A phenylalanine on a helix, with leucines nearby and a beta strand alongside, is the landmark of this site on a leucine-rich repeat domain-containing protein from Sphingobacterium. The binder is a nanobody. All structures and binding outcomes here are computed predictions, and nothing has been measured in an assay.

Target sequence: MENSRLTTLPETFGKLKSLKEINARASSITDFPSSFGQLDGLLKLDFNYSKLKKFPVEICALKAVNNVILNGTNLGRLPDEIYTMRSGVIFTLYQCLNMDYDQLKEITAKRDGLVFYY

Starting nanobody: QVQLVESGGGLAKPGGSLRLSCVATGTIDGIEKFGWYRQAPGKDRELVAEITEDGRPNYADSVKGRFTISRDDAKNAVYLQMSDLKSEDTAVYYCNIKDRIRLGDIYLTGGYWGQGTRVTVSS

In silico complex, binder last:
Amino acid sequence: MENSRLTTLPETFGKLKSLKEINARASSITDFPSSFGQLDGLLKLDFNYSKLKKFPVEICALKAVNNVILNGTNLGRLPDEIYTMRSGVIFTLYQCLNMDYDQLKEITAKRDGLVFYY
Amino acid sequence: QVQLVESGGGLAKPGGSLRLSCVATGTIDGIEKFGWYRQAPGKDRELVAEITEDGRPNYADSVKGRFTISRDDAKNAVYLQMSDLKSEDTAVYYCNIKDRIRLGDIYLTGGYWGQGTRVTVSS
């Protein structure tokens, strides 16, 4: 019943081109492989209440994503690569106690097409 | 990486039998649902049979009583035993994982299809 706990994703993960959704709720994954941004069909990421402490820069390269769910994570400041991300992405960041909320306002002021709920 | 490889197709006479196999390769801890689909020339792809992780099958009406789906989780394989074959069973048969794949404590959703195996039923 209980699955093995992952802390990383395989280095070849970006080869899963048909992948649409990742459900990693409450996971221990902390780092993403550089190939992650190659997931051209990926629509939804759910890392709710996971152990993420740093926003994975690889997410910023995703071409189809529209929902990124990160509630209850210990994220801080987002990487500058957020400004290169596609338009039409909704981020859910409720209960992120270390989040740089002034940065979220700055991002929203400087570009359209990214929505942050917090 | 997940790949699906079908085998077991070929030529059969009406009333005959064939057994299709499909093996999912790659690092996979569990597969929630396997399916078999078929596509005859000039027609849409249609569901033939599917089987969930707990072994519960579901069949299209056109094959019920003639085809049996089964799975072997140790091999990450799914099988379709086809009996009492009819000419309308002629098609390319595709293996599919439509629902989630389990990898450790995470779940991955996406469509996974094989390249197909041809079945021809003719007198």

Numbering is sequential along each chain, with no antibody scheme. The nanobody binds through CDR3, whose backbone pairs with the target strand from K20 to N23. Binder L103, I106 and L108 rest on a hydrophobic patch that includes target L6, F13, L19, I22 and I29. Each round mutates the best design so far and is compared with it.

## Round 1

I106V+L108N+G111R is predicted to be severely damaging and is dropped. The model cannot place the variant reliably. In the parent, I106 covers target L6, A24 and I29, while L108 covers F13, L19 and I22. Shortening one and making the other polar probably undermines this packing, though R111 near target K20 could also contribute.

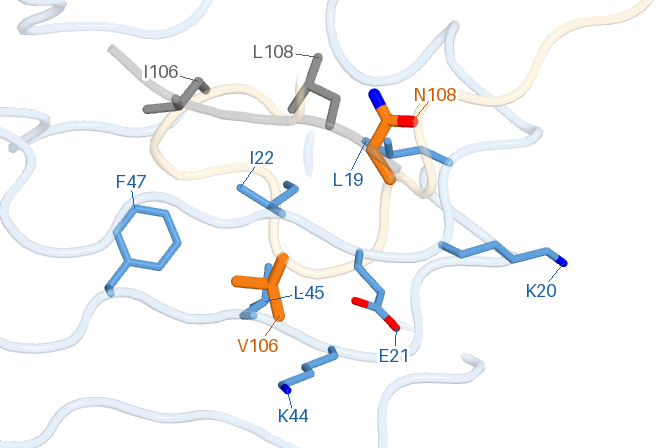
I106V+L108N overlaid on the earlier pose near target L19 and I22, with old side chains gray, new ones orange and target residues blue. These views use one predicted model apiece and draw its polar contacts as dashes; some don't hold up in repeat predictions, and the text doesn't count them.

## Round 2

Y107N+G111E is expected to enhance affinity and is carried forward. Position 107 keeps its backbone hydrogen bond with target N23. Where glycine only grazed target S18, E111 bonds to its backbone and forms a salt bridge with K20. These additions make the glutamate the likelier source of the gain.

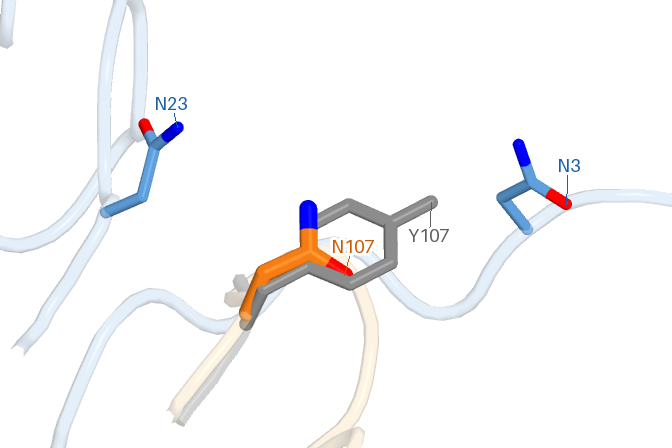
Y107N beside target N3 and N23.

## Round 3

The calculation strongly disfavors L103A+D105Y, so it is discarded. No trustworthy binding mode emerges. L103 had covered target L6, P10 and F13, which alanine is probably too short to do. D105 had a salt bridge with target R5 and hydrogen bonds to the S4 and L6 backbone, and tyrosine removes its charge.

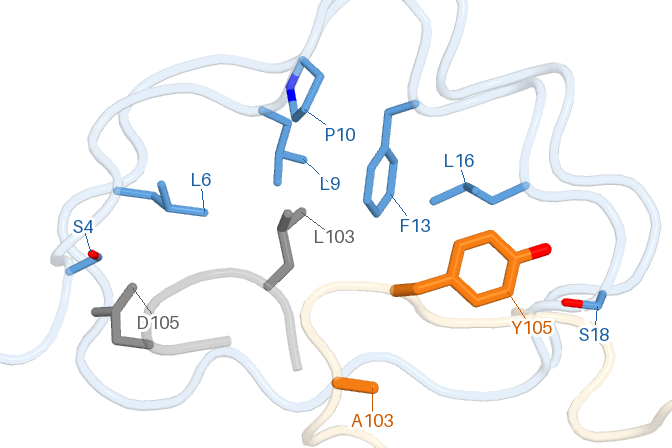
L103A+D105Y overlaid on the earlier pose near target S4, L6, P10 and F13.

## Round 4

L103N+D105H is predicted to be very harmful and is also dropped. Again the complex cannot be modelled with confidence. Asparagine is close to leucine in size but brings a polar amide to a hydrophobic surface, and histidine cannot supply a negative charge for target R5. Either could be responsible.

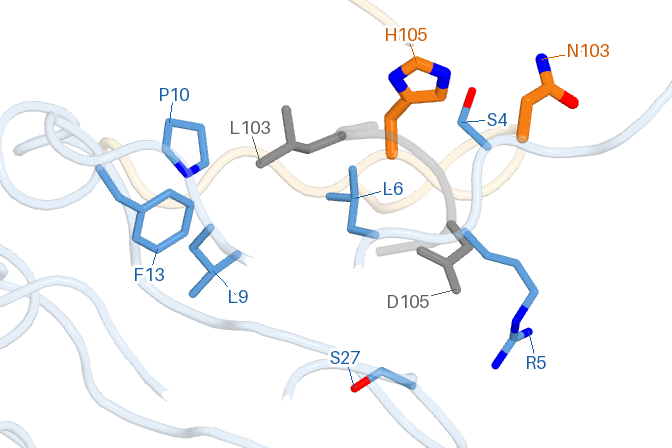
L103N+D105H overlaid on the earlier pose near target R5, L6 and F13.

## Round 5

L103Y+G110L is predicted to be advantageous and becomes the best design so far. Y103 still lies on target L6 and P10, exchanging F13 for L9. L110 rests against target S18 and L19, which glycine hardly reached. The added packing apparently outweighs losing E111's salt bridge with target K20 and binder Y112's hydrogen bond to S18.

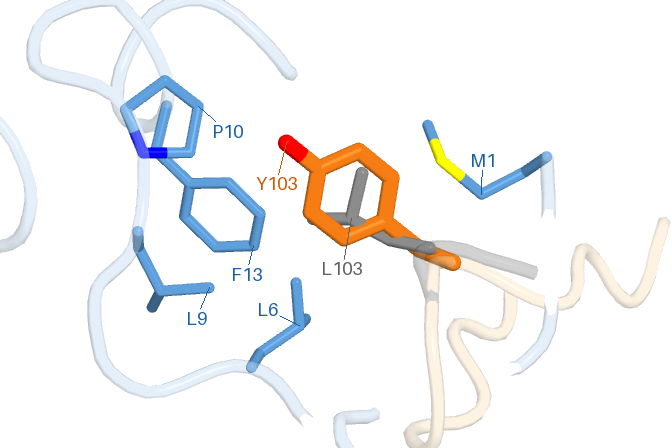
L103Y beside target L6, L9, P10 and F13.

## Round 6

E32L+N107Y+T109F is favored by the calculation, and all three mutations stay. The contacts do not show why. Position 32, in CDR1, has no lasting contact with the target, and the restored Y107 keeps the backbone bond with N23. F109, like threonine, pairs with the target backbone at K20 and E21 and leans on E21.

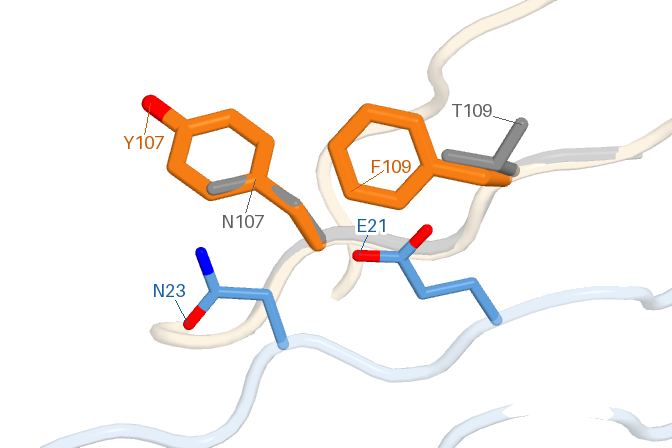
T109F+N107Y beside target E21 and N23.

## Round 7

Y103I+L110S is expected to reduce affinity and is not kept. I103 holds target L6 but loses P10, and S110 holds S18 but loses L19. Both smaller side chains give up hydrophobic contact, which binder D105's new contacts with target S27 and S28 do not appear to repay.

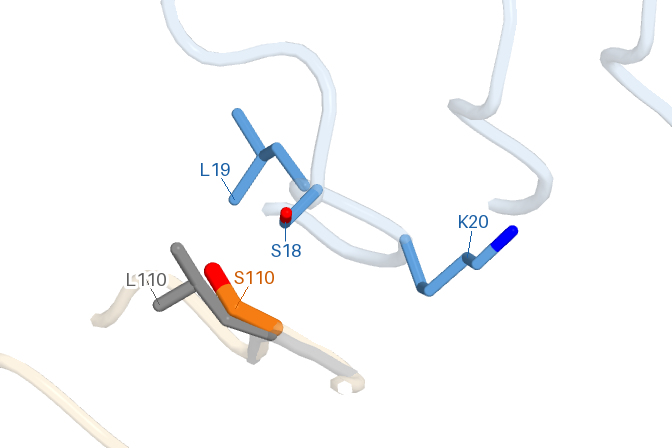
L110S beside target S18, L19 and K20.

## Round 8

F109I+L110N is predicted to be harmful, so F109 and L110 remain. Both replacements reach the same target residues as before, and the strand pairing survives. Perhaps an amide suits target L19 less than leucine does, or isoleucine covers E21 less well than a ring, but the contacts cannot settle it.

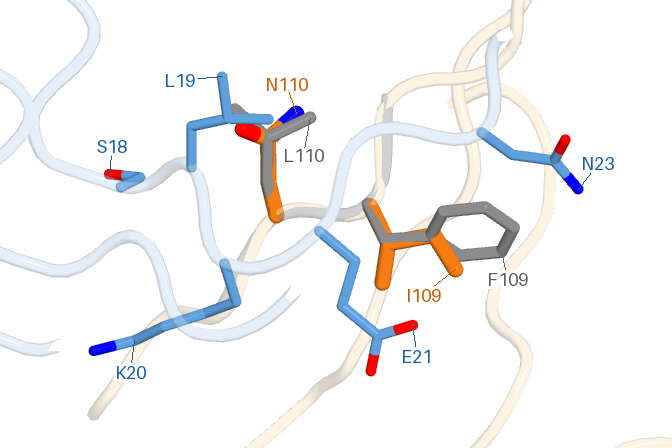
F109I+L110N along target S18 to E21.

## Round 9

The calculation disfavors D105N+L110V, and the pair is set aside. V110 still meets target S18 and L19. N105, however, loses the hydrogen bonds to S4 and L6 and the packing on R5, and neighboring I106 comes off L6. Since asparagine has nearly the shape of aspartate, the charge may help seat this stretch of CDR3.

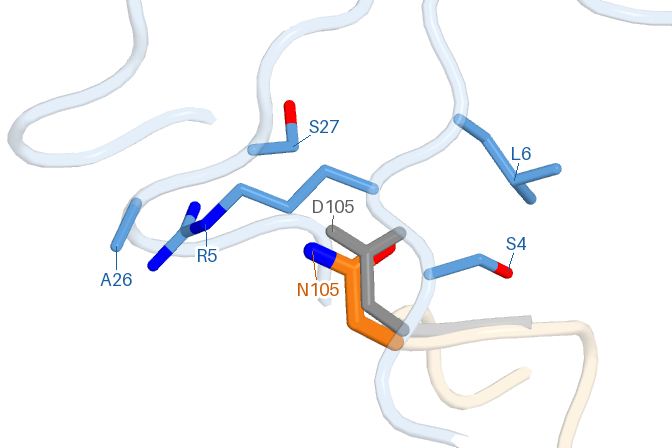
D105N near target S4, R5, L6 and S27.

## Round 10

Y103R+I106M is predicted to be damaging and is dropped. R103 loses target P10 and only brushes L6, while M106 keeps A24 and I29 but releases L6. Binder D105 trades R5 and L6 for target S27 and S28. All three positions loosen their hold on L6, a plausible cause of the setback.

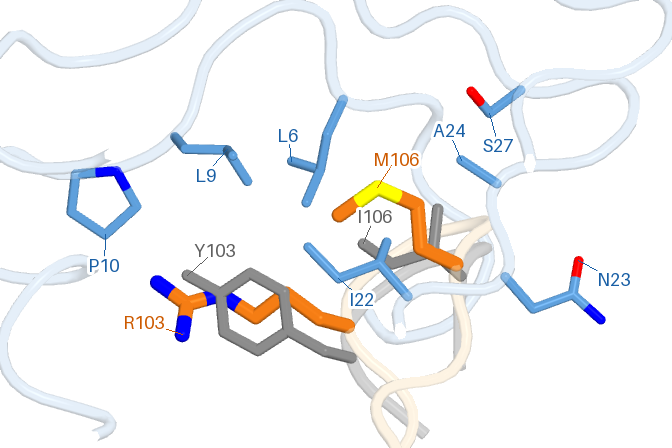
Y103R+I106M near target L6, P10 and A24.

## Round 11

Y107D+F109Y is predicted to be tolerated, but without a gain it is not adopted. Backbone bonds to target K20, E21 and N23 persist, and Y109 leans on E21 as phenylalanine did. Position 107 works through its main chain, which may be why such different side chains fit there.

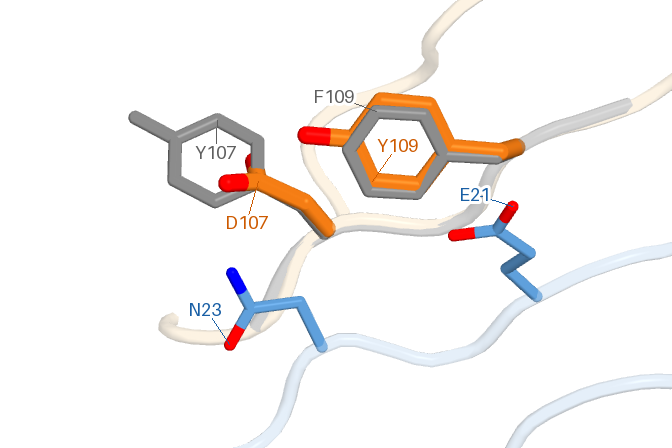
Y107D+F109Y beside target E21 and N23.

## Round 12

D105A+I106V+Y107N is expected to reduce affinity and goes no further. A105 merely rests on target S4, without the earlier hydrogen bonds. V106 keeps A24 but loses L6 and I29. N107 retains its bond with N23 and belonged to an earlier favored design, so suspicion falls on the other two mutations.

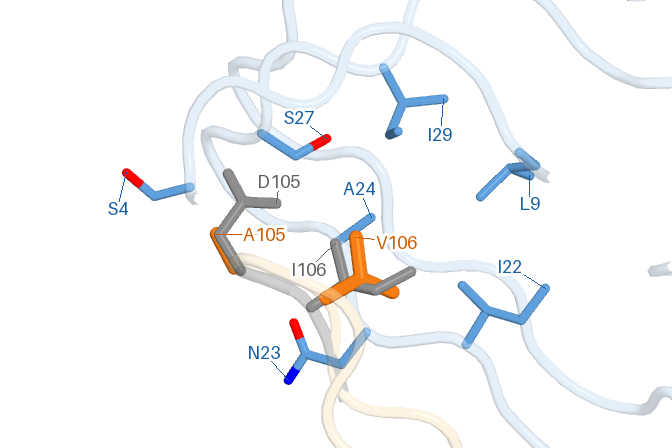
D105A+I106V near target S4, A24 and I29.

## Round 13

Y103V+D105N is disfavored by the calculation and discarded. V103 gives up target P10 and scarcely reaches L6. N105 again loses the aspartate's hydrogen bonds, making only glancing contact with target N23 and R25 to S27. Both changes seem to detach this part of CDR3 from the L6 region.

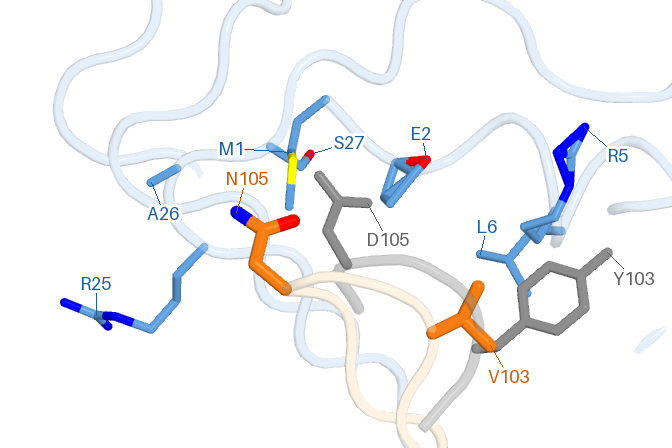
Y103V+D105N near target R5, L6 and R25 to S27.

## Round 14

Y103F+Y112S is predicted to be harmless, though no improvement, so both tyrosines stay. F103 covers target L6 and P10 and also reaches F13, suggesting that the ring matters more than the hydroxyl. S112 gives up most of the contact with target S18, at no evident net cost.

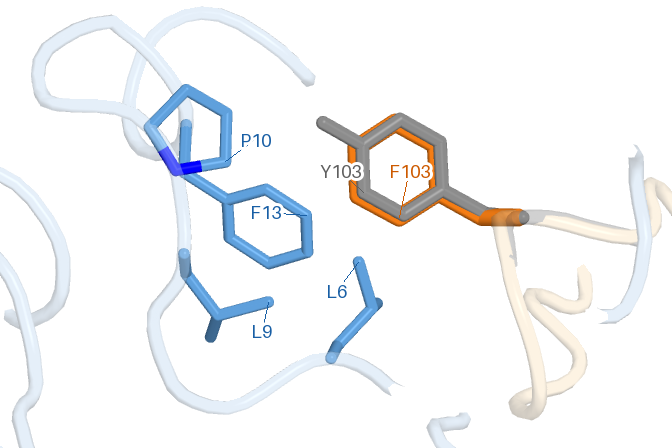
Y103F beside target L6, P10 and F13.

## Round 15

G30L+I101V is predicted to be helpful and is carried forward. Neither position 30 in CDR1 nor 101 in CDR3 makes sustained contact with the target, before or after. An effect on the nanobody's own loop conformations is possible, but the contacts offer no explanation.

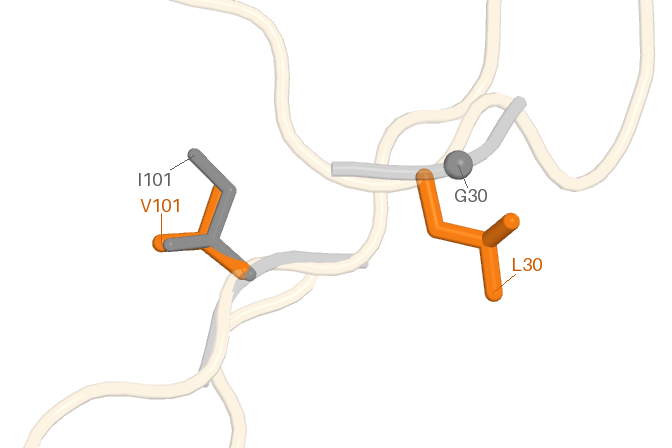
G30L+I101V, with no target residue close enough to be drawn.

## Round 16

R102N+I106Y is expected to reduce affinity sharply and is rejected. Y106 keeps target L6, A24 and I29, adds L9 and S27, and hydrogen bonds to the L6 backbone, while binder Y107 gains packing on N23. Extra contacts therefore need not mean a better design. The ring may be too bulky here, or R102's faint contact with target E2 and N3, which N102 loses, may matter.

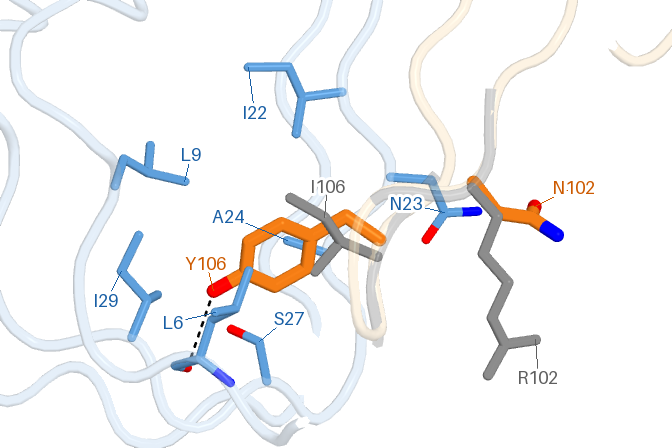
R102N+I106Y near target L6, L9, A24 and I29.

## Round 17

F34M+L110F is predicted to be tolerated with no real gain, leaving the best design so far unchanged. Position 34 in CDR1 forms no stable target contact either way. F110 keeps target S18 and L19 and extends to L16, so this spot seems to have room for a larger hydrophobic group.

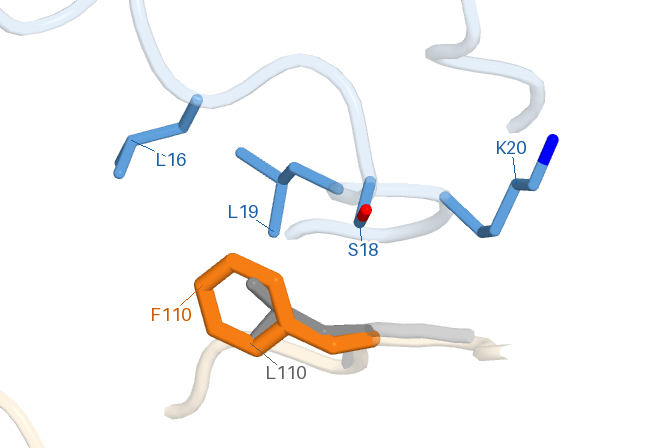
L110F beside target L16, S18 and L19.

## Round 18

Y103I+F109Y is predicted to be harmful and is not retained. Y109 preserves its contacts, but I103 again loses target P10. Binder I106 also leaves L6, while D105 picks up S27. Because F109Y was part of a tolerated pair in round 11, Y103I is the likelier cause.

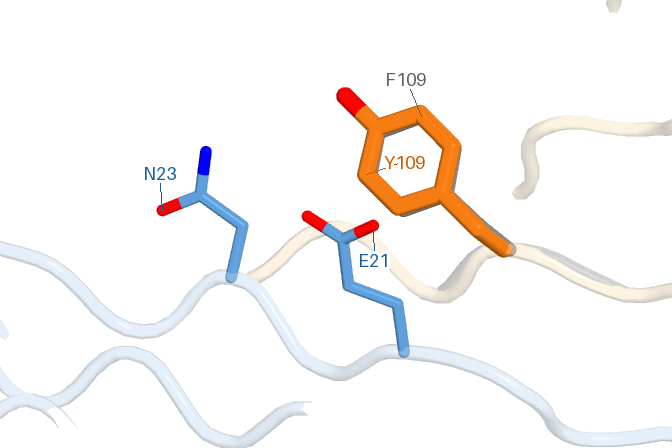
F109Y beside target E21 and N23.

## What this target wants

The best design overall comes from round 15 and carries G30L+E32L+I101V+L103Y+T109F+G110L+G111E. It is predicted to bind far better than the starting nanobody, with a confidently modelled interface.

Final sequence: QVQLVESGGGLAKPGGSLRLSCVATGTIDLILKFGWYRQAPGKDRELVAEITEDGRPNYADSVKGRFTISRDDAKNAVYLQMSDLKSEDTAVYYCNIKDRVRYGDIYLFLEYWGQGTRVTVSS

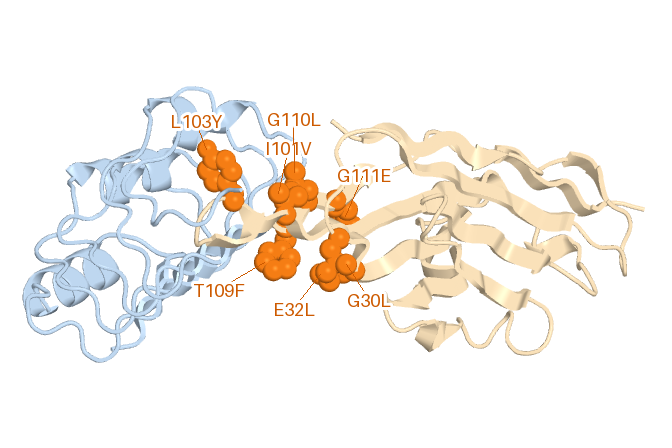
The final complex, with the target pale blue, the binder pale orange and side chains that differ from the start shown as orange spheres.

The predictions favor a CDR3 that pairs with the target backbone through binder positions 107, 109 and 111 and lays hydrophobic side chains on the adjacent patch. They favor tyrosine or phenylalanine at 103 for target L6 and P10, isoleucine at 106 for L6, A24 and I29, and leucine at 108 for F13, L19 and I22. Position 110 suits leucine or phenylalanine against S18 and L19.

Among polar residues, the calculation favors aspartate at 105, beside target R5 and the L6 backbone, and glutamate at 111, beside K20. Position 107 appears permissive, and either phenylalanine or tyrosine fits at 109.

The predictions argue against replacing D105, I106 or L108, and against small, beta-branched or polar side chains at 103 and 110. Since mutations always came in combination, each of these preferences is an inference, and the one at 108 rests on a single variant.